Mutating a minibinder against a Streptomyces GntR family regulator

The target is a GntR family transcriptional regulator from Streptomyces.

Target sequence: MARLLGVEAGASVVVRRRIMYLDEQPCELTDSYYPARIAAGTGLADTAKIRGGAVALLAQLGYVGERVREDVTARMPDRQERELLRTGELEPVMCLERVVFDGDDRPIQADLITMPAHRQRLRYELRMG

Starting binder: QYRQVDLDAVKYKEYVVIHELAGSEKSDEEELEERKKALAEAPVVTLDPDDDPDDYNIDLYRQ

Predicted complex (target, then binder):
């Protein structure tokens, strides 16, 4: 994770960990990482709900995302993922690594998103031109 | 035509951890138990697009 955020080993981070349910079934695990220099002492480091979302809060703090990189892989879930997501015996997970960069190409947020492949779809729809 | 999931059917639990990226000495089983405990204590929140706009801006859909 330090490499994705461009921080040194031993640097502190704030992690917001979420599990999402669709119709009472787990459908996504998300770990969102913020450098402590950005997030400490802010609403990003508070368990309370961030009304309006983390993107708006980052922008209010002066950290505007300008570029996103997403890496998608698939694998069989580990024990933790099987227990938390209640995956089927032969159900793989899709893993999305997402990094948001500011206008100076500095990472301001990284996400690790794990989804049971039978209950989630990743869709990319882009305008050409 | 494509249709998105009914947002009223989507709920979540969330919690915050602050830690250093290096020097963790916790085993995988200790981390799982801590995560399970934190999630058990976290309130269930119904997803609300006015308050949680980011959760549907990352192109994740149910089929």
């Amino acid at each position: 994770m330090a490499r994705l955020l461009g921080v040194e080993a031993g640097a502190s981070v704030v992690v917001r960990r979420r599990i999402m349910y669709l119709d009472e079934q787990p459908c996504e695990l998300t770990d969102s990482y913020y450098p402590a220099r950005i997030a400490a002492g802010t609403g990003l480091a508070d368990t309370a709900k961030i009304r309006g979302g983390a993107v708006a809060l980052l922008a209010q703090l002066g950290y505007v995302g300008e570029r996103v990189r997403e890496d998608v892989t698939a694998r069989m879930p580990d024990r933790q993922e099987r227990e938390l997501l209640r995956t089927g015996e032969l159900e793989p997970v899709m893993c999305l690594e997402r990094v948001v960069f500011d206008g100076d190409d500095r990472p301001i947020q990284a996400d690790l998103i794990t989804m049971p492949a039978h209950r989630q779809r990743l869709r990319y729809e882009l305008r050409m031109g | 035509q494509y249709r998105q999931v009914d947002l009223d059917a989507v709920k979540y639990k969330e919690y915050v951890v602050i830690h250093e990226l290096a020097g963790s000495e916790k085993s995988d089983e200790e981390e799982l138990e801590e995560r399970k405990k934190a999630l058990a204590e976290a309130p269930v929140v119904t997803l609300d697009p006015d308050d949680d706009p980011d959760d549907y801006n990352i192109d994740l859909y149910r089929q």

All structures and binding effects described here are predicted by computation, not measured in a lab.

Step 1 makes the binder mutations Y15F, L21F, L39A and Q63H. Y15 lies against target R17, L21 against target M1, A2 and V13, and L39 against target I19, while Q63 has no lasting contact. The variant is predicted to bind more weakly, so the starting design remains the template, meaning the best design so far. No reliable binding mode emerges, so the contacts cannot identify a culprit.

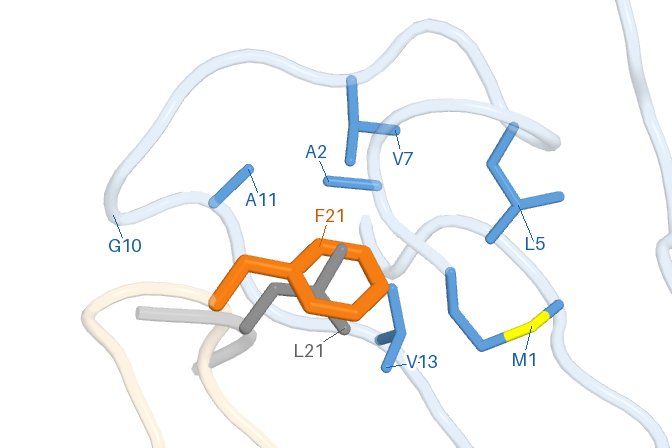
L21F near target M1, A2 and V13, with the old side chain gray, the new one orange and target residues blue. Here and below, any dashes link polar atoms that lie close in one sampled model; the text follows the consensus of the predictions, so the two can differ.

Step 2 tries E14Q and D52S. E14 forms salt bridges with target R16 and R18, and D52 with target K49. Predicted binding is weaker. Q14 hydrogen bonds to target R18 and the T47 backbone, while S52 only grazes the surface. Neutral side chains probably replace acids poorly on this basic patch, though either mutation could be responsible.

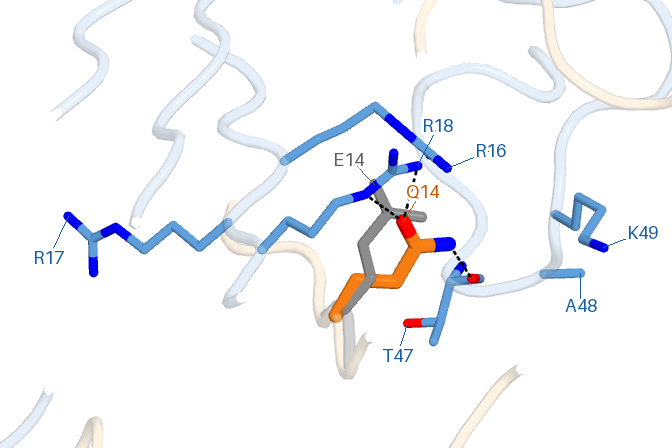
E14Q beside target R16, R18 and T47.

Step 3 combines A9R, K11I, I58R and D59R. A9 and K11 make backbone hydrogen bonds with target D23 and Y21, respectively, while I58 and D59 have little contact. Predicted binding is about the same, and the template stays. R9 gains a salt bridge to target D23 and I11 rests on target Y21, but R58 and R59 find no partner. Losses elsewhere, including binder V5 against target L22, may offset the gains.

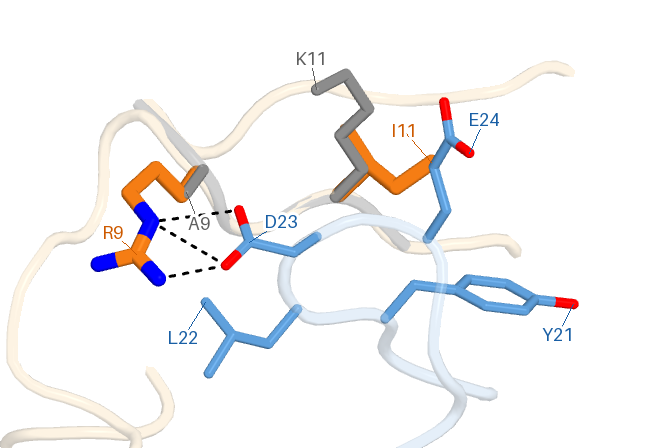
A9R and K11I alongside target Y21, L22 and D23.

Step 4 pairs Y2F with R35M. Y2 rests on target R121. R35 forms a salt bridge with target D31 and touches target L84, but sits near the positive target R17. The pair is predicted to bind more weakly. F2 keeps its contact, whereas M35 only brushes its neighbors. Giving up the salt bridge without gaining firm packing may be the cost.

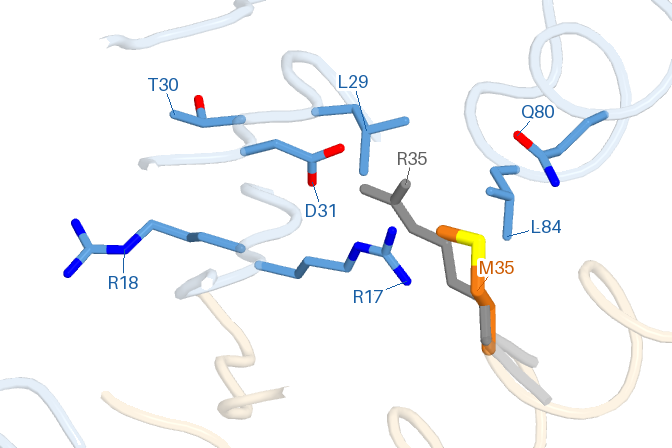
R35M among target R17, D31 and L84.

Step 5 introduces Y12R, E14V, I18R and L39F. Y12 lies against target R18 and M20, E14 pairs with target R16 and R18, I18 grazes target V13 and V14, and L39 meets target I19. This variant is predicted to bind far more weakly and cannot be placed reliably. Adding arginines and removing an acid along a strand facing target arginines plausibly creates repulsion.

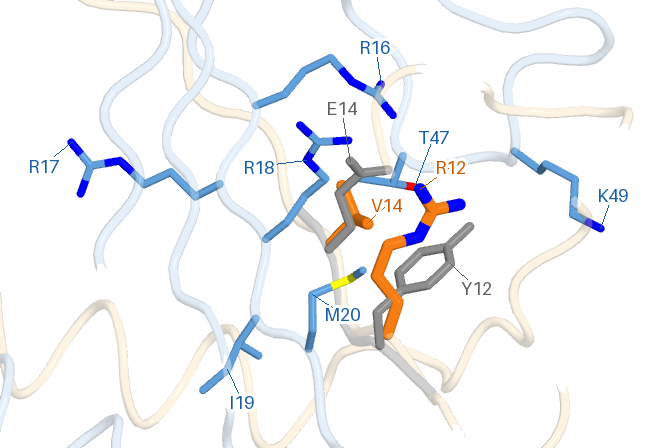
Y12R and E14V near target R16, R18 and M20.

Step 6 tests D54N and Y61Q. D54 hydrogen bonds to the backbone of target A54 and V55, and Y61 skims target Q120 and R121. Predicted binding hardly changes, and neither is kept. N54 loses its hold, while Q61 meets target R123 and binder I58 reaches target I113, suggesting an even trade.

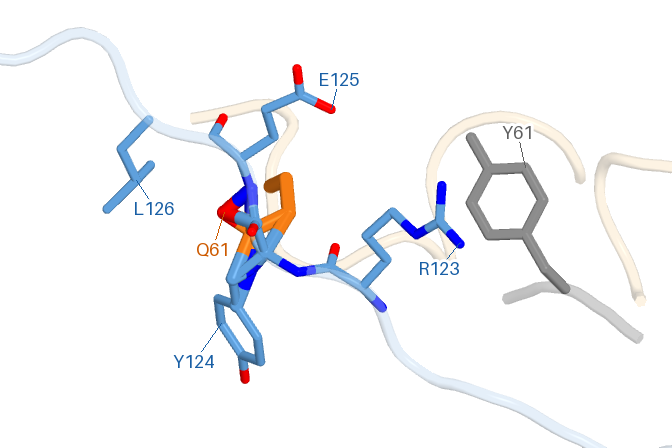
Y61Q near target R123 and Y124, with the old binder laid onto the new pose.

Step 7 makes K13R and L60Y. K13 pairs through its backbone with target I19, and L60 sits against target L122. The result is predicted to bind more tightly and becomes the template. R13 retains the backbone bond and adds packing against target Y21. Y60 contacts target C27 and Q120 and hydrogen bonds to target E28, so a ring with a hydroxyl seems to suit this partly polar site. Binder L47 and Y56 also gain contacts, and the credit cannot be divided between the mutations.

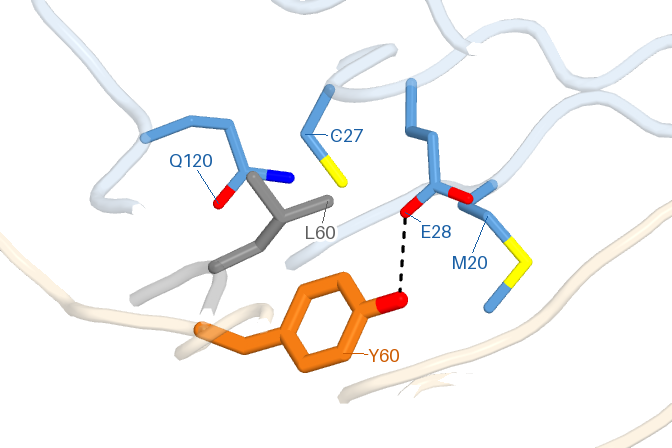
L60Y near target C27, E28 and Q120, with the old binder laid onto the new pose.

Step 8 tries Y15W, L32V, P53Q and the reversion Y60L. Y15 touches target R17, L32 touches target Q80, E83 and L84, P53 covers target G52 and G53, and Y60 bonds to target E28. Binding is predicted to be much weaker, with no dependable pose. Undoing Y60 may contribute, as may a bulkier ring at 15 or a shorter side chain at 32, but none is isolated.

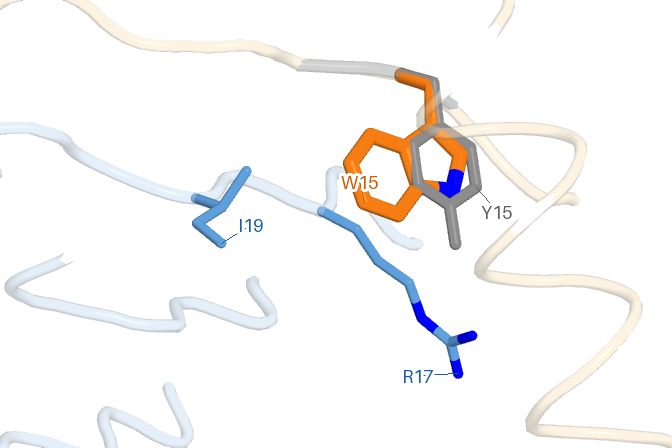
Y15W beside target R17 and I19.

Step 9 brings H19Q, L39F, N57P and D59I. H19 pairs with the backbone of target V13, and L39 touches target I19. In this template, N57 hydrogen bonds to target E70 and R98, and D59 forms a salt bridge with target R123. The variant is predicted to bind more tightly, and all four mutations enter the template. Q19 adds a hydrogen bond to target R17, and F39 spreads across target R17, R18, I19 and L29. P57 nestles against target E70, L96 and Y124, while I59 lies along target R121 and R123. With the backbone bonds preserved, broader packing probably outweighs the lost polar contacts. F39 is therefore unlikely to explain step 5 by itself.

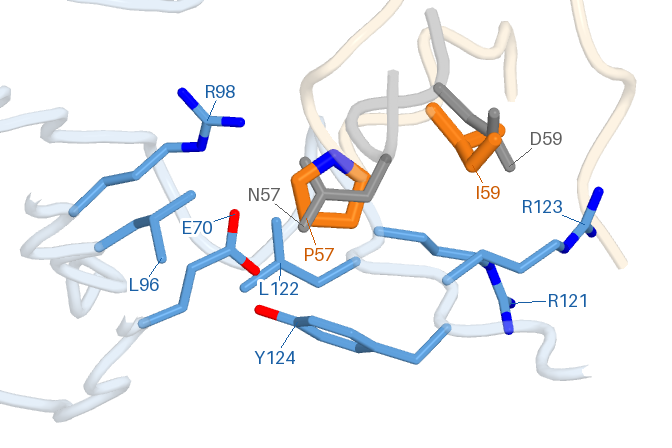
N57P and D59I among target E70, L96, R121, R123 and Y124.

Step 10 tests Y15F and Y56S. Y15 lies against target R17, while Y56 touches target R98 and hydrogen bonds to target D111. Predicted binding is essentially unchanged, so the template stays. F15 preserves the old contacts, and S56 disengages. Apparently neither the hydroxyl at 15 nor the ring at 56 is essential, which also makes Y15F a less likely culprit in step 1.

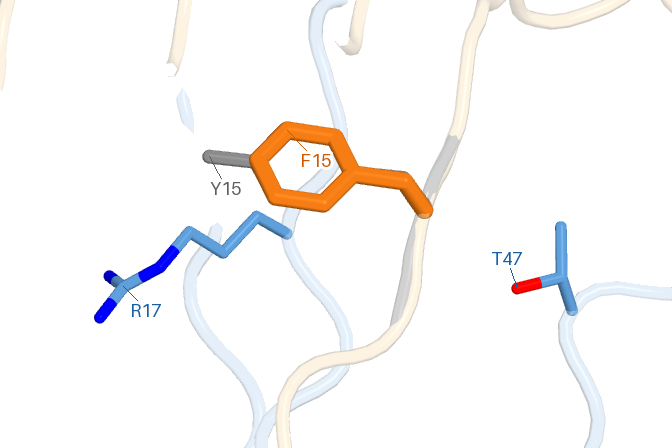
Y15F with target R17 and T47.

Step 11 combines K11I and E20S. K11 pairs with the backbone of target Y21, and E20 lightly brushes target G10, A11 and S12. The variant is predicted to bind about as well as the template and is not adopted. I11 again leans on target Y21, and S20 bonds to the backbone of target G10. As in step 3, new contacts need not bring a net gain.

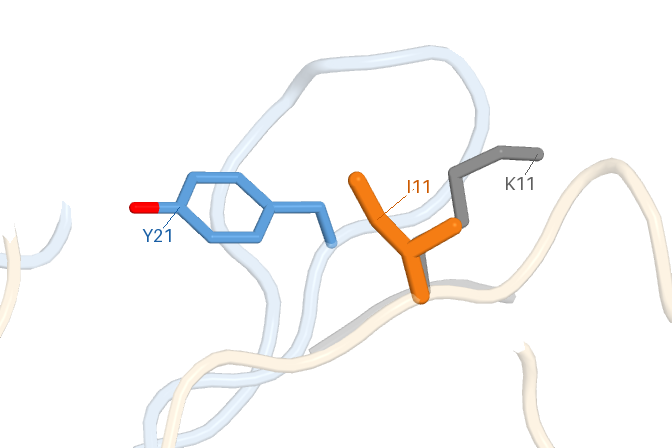
K11I next to target Y21.

Step 12 makes V10I and D52E. V10 touches target M20, and D52 now forms its salt bridge with target R18. This pair is predicted to bind more tightly and is carried forward. I10 reaches target L22 as well as M20, E52 keeps the salt bridge, and binder D51 settles against target G52 and G53. Each mutation adds a carbon while preserving the chemistry, so better reach by one or both is a reasonable explanation.

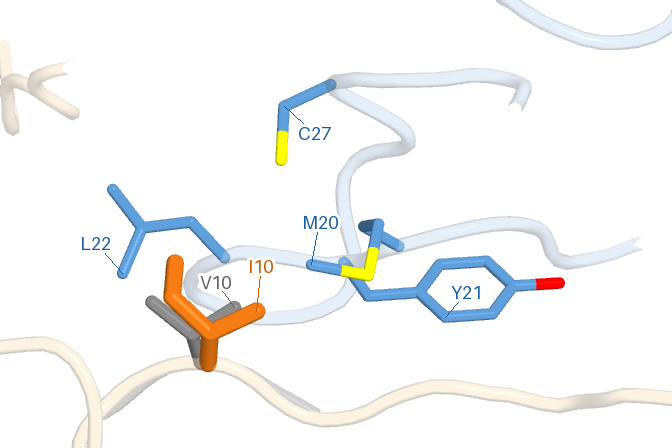
V10I near target M20 and L22.

Step 13 tries E14V and V17R. E14 pairs with target R16 and R18, while V17 both touches target V15 and bonds to its backbone. Predicted binding is far weaker, and no trustworthy pose remains. Every variant that replaces E14 has fared worse, suggesting that its charge matters, although the arginine at binder position 17 could also be disruptive.

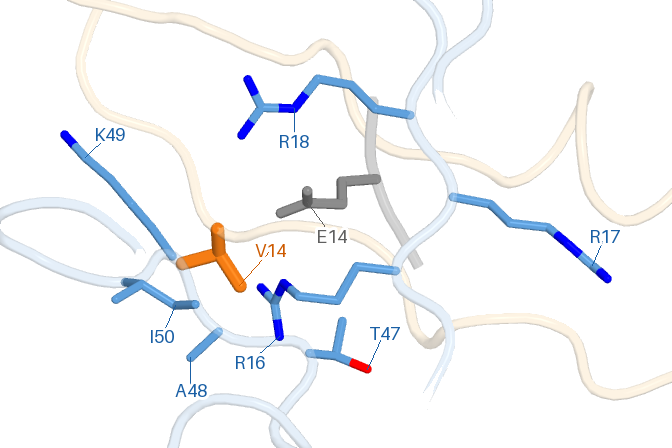
E14V near target R16 and R18, with the variant laid onto the earlier design's pose.

Step 14 introduces V16Q and L47Y. V16 sits among target R16, A45 and T47, and L47 touches target M20. The variant is predicted to bind more weakly. Q16 bonds to the backbone of target D46 and Y47 still meets target M20, but binder E14 loses its packing against target R16, and binder E31 its salt bridge to target R17. The larger side chains may disturb the surrounding fit.

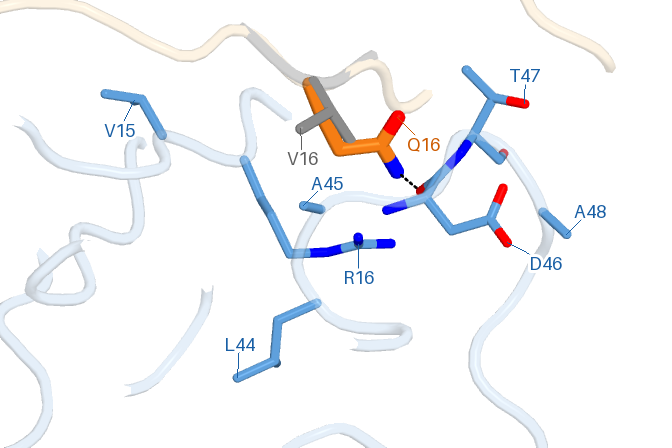
V16Q among target R16, A45, D46 and T47.

Step 15 combines Q4N, F39V, D55T and Y61W. Q4 grazes target R123, F39 covers target R17 through I19 and L29, D55 forms a salt bridge with target R98, and Y61 touches target Q120 and hydrogen bonds to target R121. The combination is predicted to bind much more weakly. N4 has no lasting contact, V39 reaches only target I19, T55 trades the salt bridge for a hydrogen bond, and W61 keeps the packing but loses the bond. Shrinking position 39 is a plausible contributor, consistent with L39A in step 1, but the losses may add up.

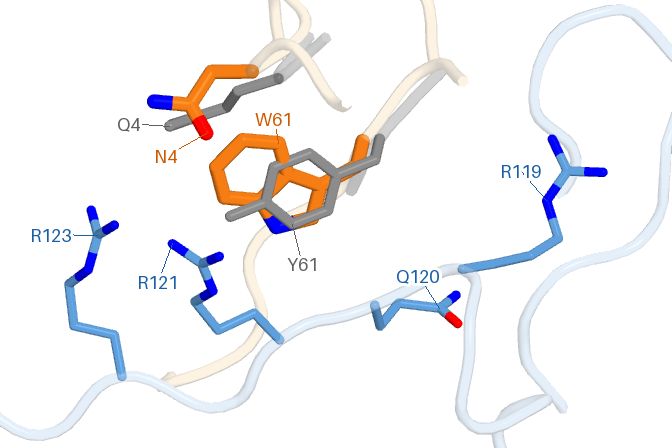
Y61W and Q4N near target Q120, R121 and R123.

Step 16 tests E20S and R35L. E20 skims target G10 through S12, and R35 pairs with target D31 close to target R17. Predicted binding stays about level, and the template is retained. S20 again bonds to the backbone of target G10, while L35 presses against target R17. That packing, which M35 barely made in step 4, may compensate for the lost salt bridge, though the template and partner mutation also differ.

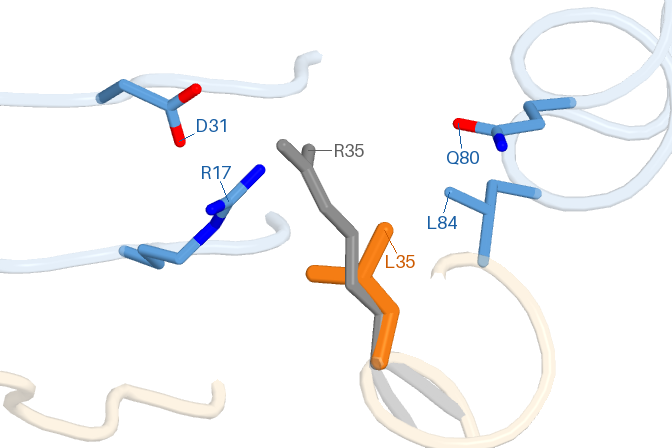
R35L near target R17 and D31.

The best design comes from step 12 and is predicted to bind far more tightly than the start. It carries V10I, K13R, H19Q, L39F, D52E, N57P, D59I and L60Y.

Final binder: QYRQVDLDAIKYREYVVIQELAGSEKSDEEELEERKKAFAEAPVVTLDPDDEPDDYPIIYYRQ

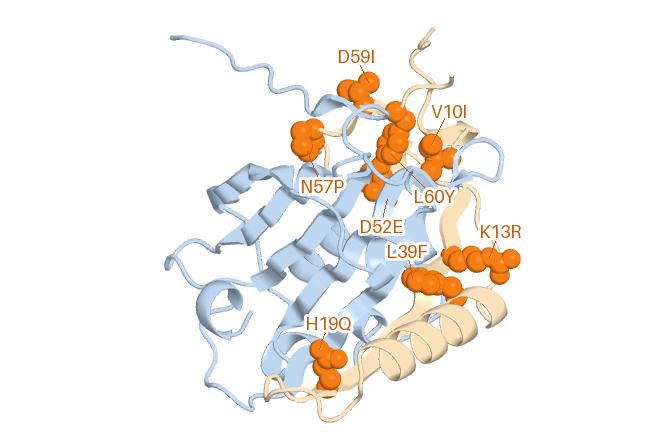
The final complex, with the target pale blue, the binder pale orange and side chains that differ from the start as orange spheres.

The predictions favor a binder whose residues 11 to 19 pair by backbone hydrogen bonds with the target strand from V13 to Y21. Along that edge they favor an acid at 14 facing target R16 and R18, supported by E52 from a binder loop. The best design also has aromatic rings at 12 and 15, compact hydrophobic side chains at 10, 16 and 17, and long polar ones at 13 and 19.

On the binder helix, the predictions favor a large hydrophobic residue such as F39, with L32 against target Q80, E83 and L84. Around the binder's second strand, they favor P57 and I59 for packing, D55 opposite target R98, and tyrosines at 60 and 61 that both pack and hydrogen bond. They disfavor variants that neutralize E14, place arginines at binder positions 12, 17 or 18, shrink position 39, or enlarge 16 and 47 together. Because the mutations always come in groups, each of these preferences remains an inference.